# Minibinder variants against a PadR family transcriptional regulator

The target was a PadR family transcriptional regulator from Coriobacteriales.

Target sequence: MPTDNLDISSDVIRGYIDPMILRILLDGPSYGYQISKRVLQMSGGLYAVKQTTLYSAFARMERNGLVQSFPQVAQNGKRRTYYRITAAGMTHYRQKCREWQLTKDVVGRFLEGSVE

Starting binder sequence: EVLSPAERREERNEDAILRIAGTFLRDLRQFLDDYEALEKKGGAGAERAKKRLERRFKRIAERTERQIAEANQ

Computed backbone of the complex, before any changes:
């Protein structure tokens, strides 16, 4: 029963926050509270993103044209600020996916032989 | 639509967190605007002002996280 956990380094995960959010937005527009729950869910419960980290990523990505914010009424009848991925966001996401695969391959050549 | 007690708690938590996050987003946008203005200005004075701005915003982020933790109980 793995209850002793390797904590995910905040430095390591920070490099991938933007593409993780973009991946969620590929499934459709969403808003901050729901996106934060989705991050926890898709990480298998291993990563709970801080709200300040999440909203900093929104602001950065919106300024860079990777996402757009817009008001919309949620299913509970309340108005929320939704985010949607843009075409530039999709291009960026695909680039980060390619970068990740290369990173895995490079780093794996050094790390896969040392775990026992 | 009738909410269970657990669903009512979740809705109150969501509302509180989104209110706190909305305030943070407003402060963050102001920080980014001020930072950009200082970047355009340049010089040693602007660099010192950017450092002060960064420290002030760090305190805002820390306060925001405390508020979120309190809202989650």
């Amino acid at each position: 029963m793995p209850t002793d956990n390797l904590d995910i380094s905040s430095d390591v995960i920070r490099g991938y926050i933007d593409p993780m959010i973009l991946r969620i937005l590929l499934d459709g527009p969403s808003y901050g509270y729901q996106i934060s729950k989705r991050v926890l869910q898709m990480s298998g419960g291993l990563y709970a993103v801080k709200q300040t980290t999440l909203y900093s990523a929104f602001a950065r990505m919106e300024r860079n044209g990777l996402v757009q914010s817009f008001p919309q009424v949620a299913q509970n009848g309340k108005r929320r600020t939704y985010y949607r991925i843009t075409a530039a966001g999709m291009t960026h996401y695909r680039q980060k996916c390619r970068e990740w695969q290369l990173t895995k391959d490079v780093v794996g050549r050094f790390l896969e032989g040392s775990v026992e | 639509e009738v909410l269970s007690p657990a669903e009512r708690r979740e809705e109150r938590n969501e509302d509180a967190i989104l209110r706190i996050a909305g305030t943070f987003l407003r402060d963050l946008r102001q920080f980014l605007d001020d930072y950009e203005a200082l970047e355009k200005k340049g010089g040693a004075g602007a660099e010192r002002a950017k450092k002060r701005l960064e420290r002030r915003f760090k305190r805002i982020a820390e306060r925001t996280e405390r508020q979120i933790a309190e809202a989650n109980q």

All structures and binding changes were computed rather than measured.

## E to L at position 14

The predicted effect of E to L at position 14 on binding was strongly negative. E14, on the binder's first helix, had hydrogen-bonded to target Y31, formed a salt bridge with R80 and packed against both and Y33. Leucine can make neither polar interaction, which probably explains why no reliable complex was modelled. The starting design was kept.

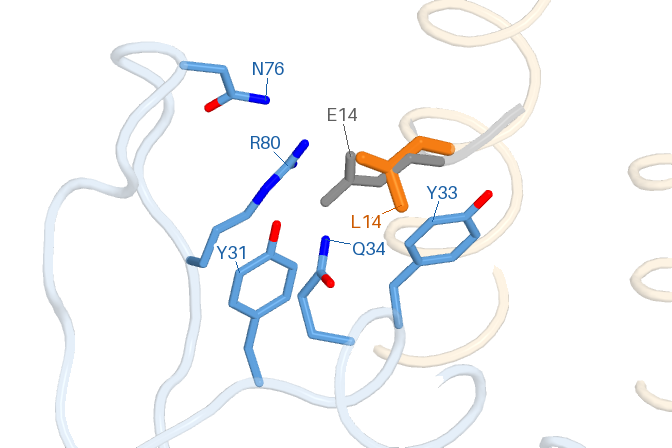
E to L at position 14, with the old side chain gray, the new one orange and target residues, including Y31, Y33 and R80, blue. Each close-up shows one of several predicted models, with close polar atoms joined by dashes; a bond that most other predictions lack is treated as absent in the text.

## L to A at position 28

Against the best design so far, L to A at position 28 was predicted to give a far poorer binder, and was dropped. L28, on the first helix, had rested against target S56 and A59. The variant had no dependable placement, suggesting that this design relied on leucine's reach.

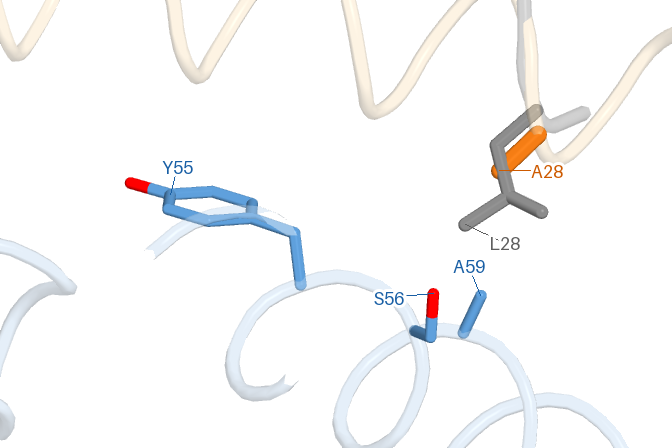
L to A at position 28, beside target Y55, S56 and A59.

## D to T at position 15

Predicted affinity declined steeply with D to T at position 15. The binder's D15 had formed salt bridges with K78 and R80 on a target strand. Neutral threonine cannot replace that charge pairing, and the binding mode became uncertain. Aspartate stayed.

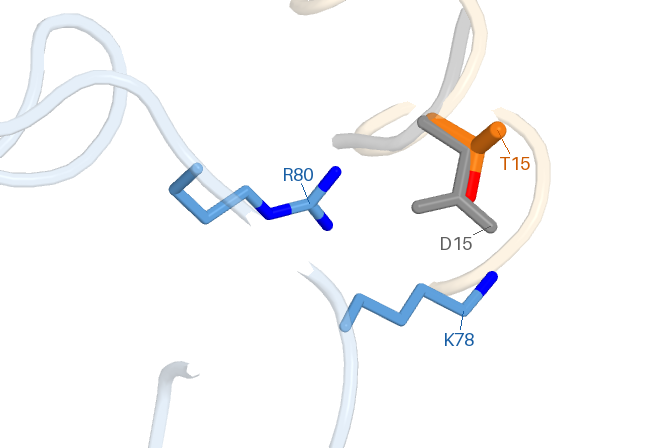
D to T at position 15, beside target K78 and R80.

## F to L at position 57

Between F to L at position 57 and the best design so far, the predicted advantage went to the variant. Neither residue at this second-helix position touched the target consistently, so contacts did not explain the gain. The substitution was carried forward.

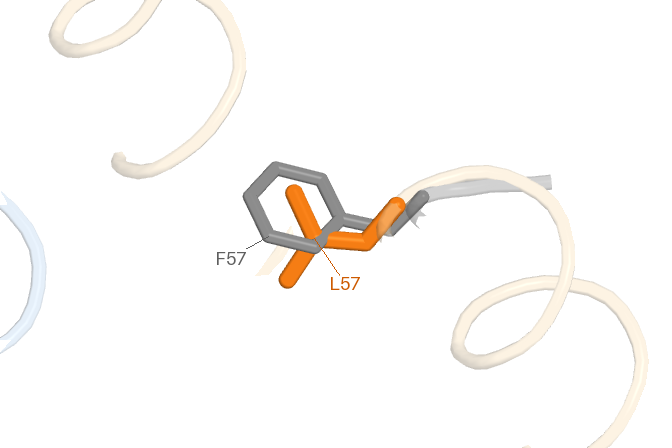
F to L at position 57, with no target residue near enough to draw.

## L to A at position 28, with L57 present

The modelled interface after L to A at position 28 was plausibly much less stable. Leucine had still been packing against target S56 and A59, and shortening it again left no convincing complex. The variant was set aside.

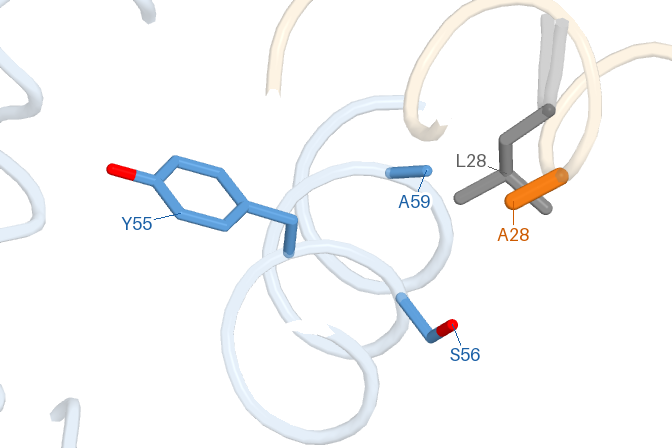
L to A at position 28, near target Y55, S56 and A59.

## E to L at position 11 and A to G at position 21

Swapping E to L at position 11 and A to G at position 21 gave a much weaker predicted binder. The binder's E11 had lain against target K78, and A21 against target Y55. Leucine removes a charge beside lysine, while glycine removes a methyl group and tends to loosen helices. Either could have unsettled the complex, and neither was kept.

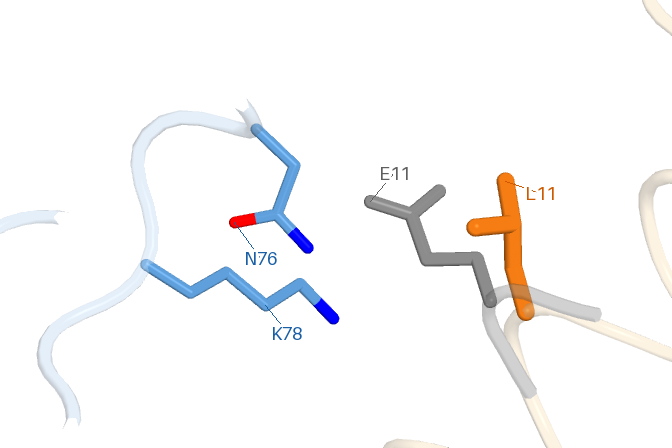
E to L at position 11, beside target N76 and K78.

## D to W at position 15

The computed effect of D to W at position 15 was heavily negative, and it was discarded. The bulky ring has no charge to offer target K78 and R80, and no clear binding mode emerged. Since small threonine also fared badly, lost charge seemed a likelier cause than size.

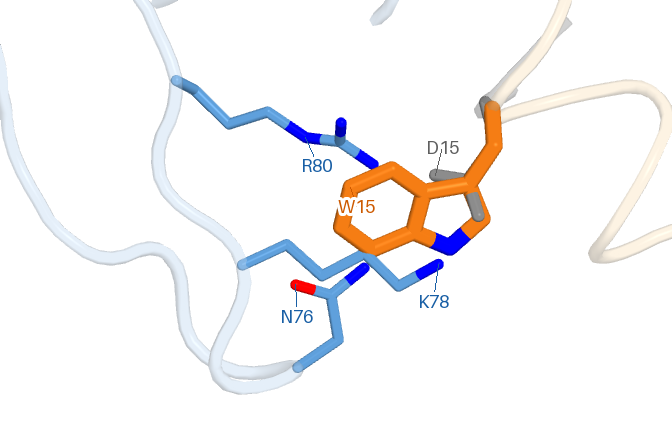
D to W at position 15, beside target N76, K78 and R80.

## E to N at position 14

E to N at position 14 was predicted to leave the binder far poorer than the best design so far. Asparagine can hydrogen-bond, but it is neutral and shorter, so it probably could not replace glutamate between target Y31 and R80. The variant could not be placed reliably, and E14 stayed.

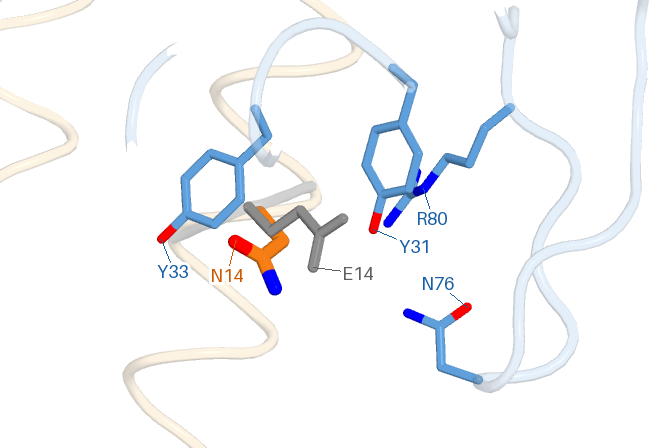
E to N at position 14, beside target Y31, Y33 and R80.

## E to L at position 11 and I to V at position 68

Expected affinity fell sharply with E to L at position 11 and I to V at position 68. The original residues had touched target K78 and Q51, respectively, while the new contacts could not be established. Both variants containing L11 had now fared badly, casting suspicion on it, although it was never tested alone. The pair was dropped.

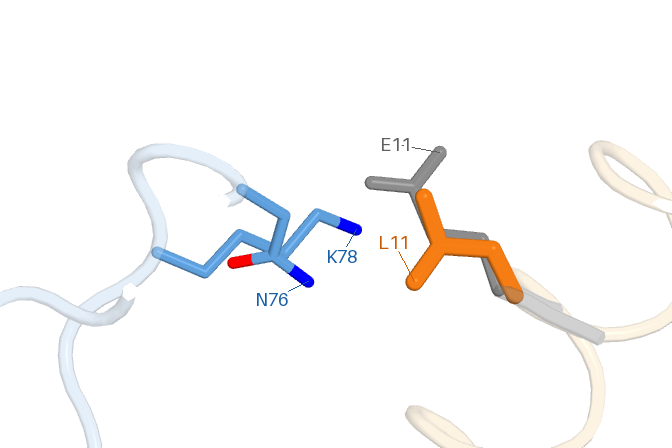
E to L at position 11, near target N76 and K78.

## L to P at position 18 and E to I at position 65

Against L to P at position 18 and E to I at position 65, the best design so far held a large predicted advantage and was retained. The binder's L18 had packed against target Y31, Y33 and R80. Its E65, on the second helix, had hydrogen-bonded to target T52 and the backbone of Q51 and T52. Proline disrupts helices and isoleucine's side chain cannot hydrogen-bond, so either might explain the poorly defined complex.

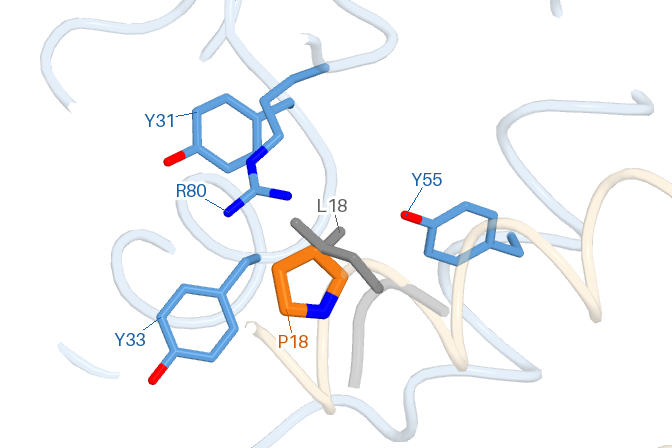
L to P at position 18, beside target Y31, Y33, Y55 and R80.

## E to L at position 14 and I to H at position 68

After E to L at position 14 and I to H at position 68, the predicted interface was plausibly far less stable. Leucine again removed the carboxylate that had engaged target Y31 and R80. That alone had been damaging earlier, so histidine's effect near target Q51 could not be judged. Neither was adopted.

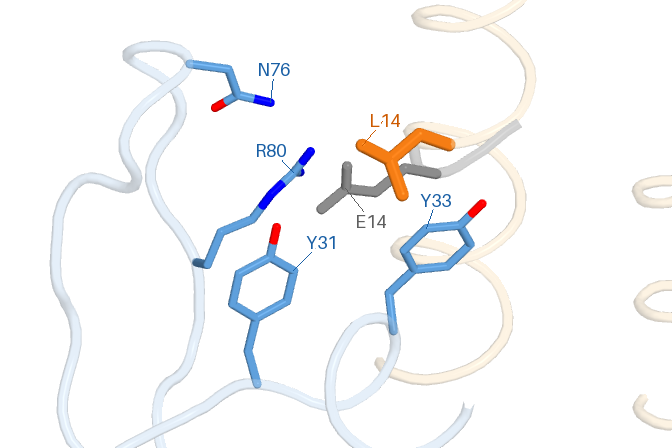
E to L at position 14, near target Y31, Y33 and R80.

## L to M at position 18 and E to Q at position 65

With L to M at position 18 and E to Q at position 65, the binder ended up much weaker in the prediction. Both were conservative substitutions, yet no trustworthy complex resulted. Flexible methionine may have fitted target Y31 and Y33 less well, or glutamine may have weakened the hydrogen bonds around target T52. Both were dropped.

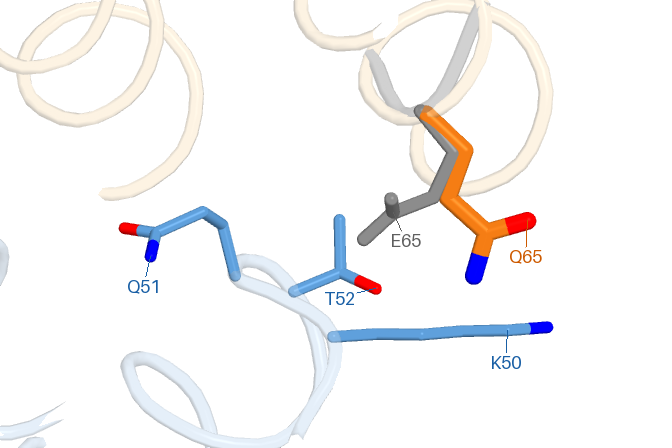
E to Q at position 65, beside target K50, Q51 and T52.

## I to V at position 17 and R to K at position 29

The predicted effect of I to V at position 17 and R to K at position 29 was positive. On the first helix, valine preserved isoleucine's packing against target Y33 and Q51. Lysine gave up arginine's salt bridge with target E62 and only grazed R63. These contacts did not explain the gain or single out either substitution, and both were carried forward.

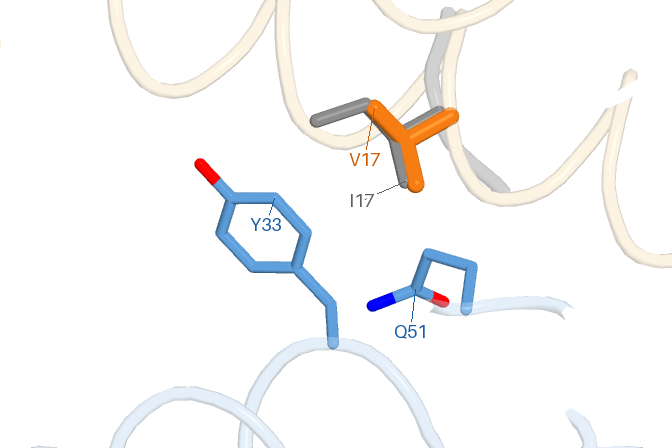
I to V at position 17, beside target Y33 and Q51.

## V to T at position 17

Against the best design so far, V to T at position 17 was predicted to make a better binder, and was kept. Threonine, similar in shape to valine, still packed against target Y33 and Q51. Its hydroxyl may suit these polar neighbours better than a methyl group, although no new hydrogen bond to the target appeared.

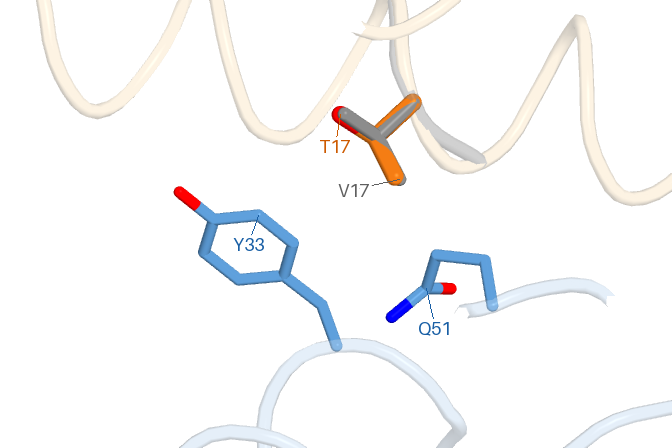
V to T at position 17, beside target Y33 and Q51.

## E to D at position 14

Computed affinity dropped far below the best design so far with E to D at position 14. Aspartate kept the charge but was a methylene shorter, and the bound arrangement became uncertain. Engaging target Y31 and R80 together apparently required glutamate's length, so E14 remained.

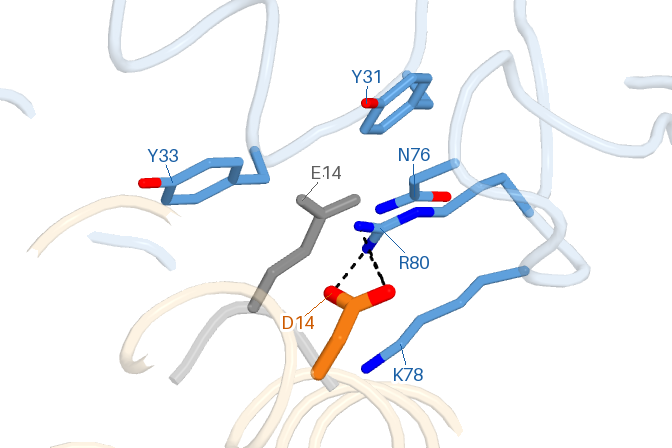
E to D at position 14, beside target Y31, Y33, K78 and R80.

## E to D at position 14 and D to H at position 33

For E to D at position 14 with D to H at position 33, the predicted comparison heavily favored the best design so far. Histidine, mostly neutral, would forfeit the salt bridge from binder D33 to target R63. Shortening E14 could have accounted for the decline by itself, however, leaving the importance of D33 unresolved. The pair was discarded.

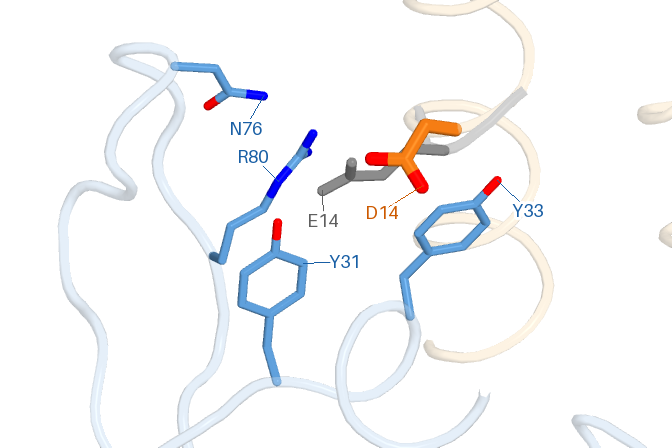
E to D at position 14, near target Y31, Y33 and R80.

## E to Q at position 65

The modelled interface after E to Q at position 65 was plausibly much less stable. The binder's E65 had lain against target K50 and T52, hydrogen-bonding to T52 and the backbone of Q51 and T52. Glutamine is nearly the same size but gave no settled complex, suggesting that this site needed a charged hydrogen-bond acceptor. Glutamate was retained.

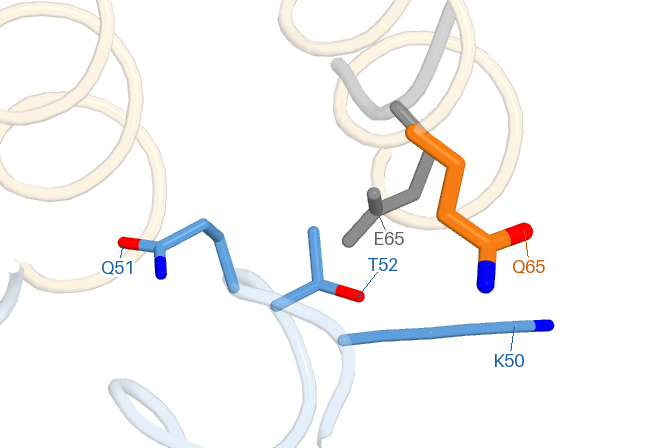
E to Q at position 65, near target K50, Q51 and T52.

## D to N at position 15 and L to A at position 28

Swapping D to N at position 15 and L to A at position 28 left a far weaker predicted binder. Asparagine removed the charge facing target K78 and R80, while alanine trimmed the side chain facing target S56 and A59. Their contributions could not be separated, and the variant was set aside.

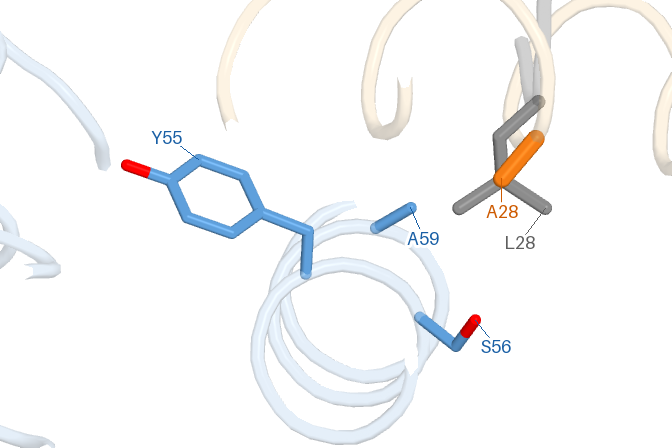
L to A at position 28, with target Y55, S56 and A59.

## E to H at position 1 and L to A at position 28

The predicted effect of E to H at position 1 and L to A at position 28 was positive, and both were kept. Position 1, in the binder's terminal loop, made no lasting target contact before or after. A28 only brushed target S56 and A59, but binder L25 and L32 gained packing against A59, perhaps compensating. Alanine's different fate here could have reflected H1, the substitutions at positions 17 and 29, or both.

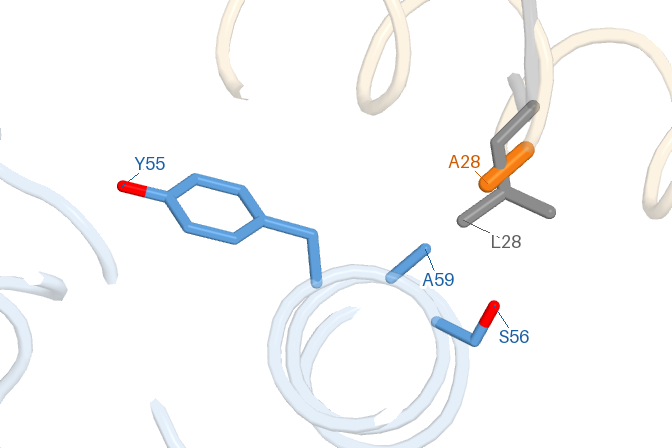
L to A at position 28, alongside target Y55, S56 and A59.

## The design with H1, T17, A28, K29 and L57

This variant was the best overall and was predicted to bind far better than the starting design, with a confidently modelled interface.

Final binder sequence: HVLSPAERREERNEDATLRIAGTFLRDAKQFLDDYEALEKKGGAGAERAKKRLERRLKRIAERTERQIAEANQ

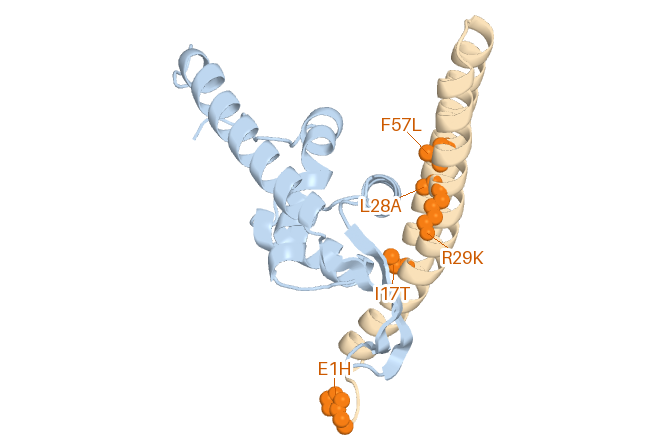
The whole final complex, with the target pale blue, the binder pale orange and side chains that differ from the start as orange spheres.

## What the predictions favored

The predictions favored acidic anchors on the binder: glutamate at position 14 for target Y31 and R80, aspartate at 15 for target K78 and R80, and glutamate at 65 for target Q51 and T52. Threonine was preferred to valine at position 17, beside target Y33 and Q51.

Binder L18, A21, F24, L25 and L32 supplied nonpolar packing from target Y31 and Y33 across Y55 to A59 and R63. Around them, binder E10 paired with target K37, E11 with target K78, and D33 and E36 with target R63. None of these binder residues was tested alone.

The clearest things to avoid were removing the charge at positions 14, 15 or 65 and shortening E14. Trimming L28 depended on context, being tolerated only in a design where nearby leucines took up the packing against target A59.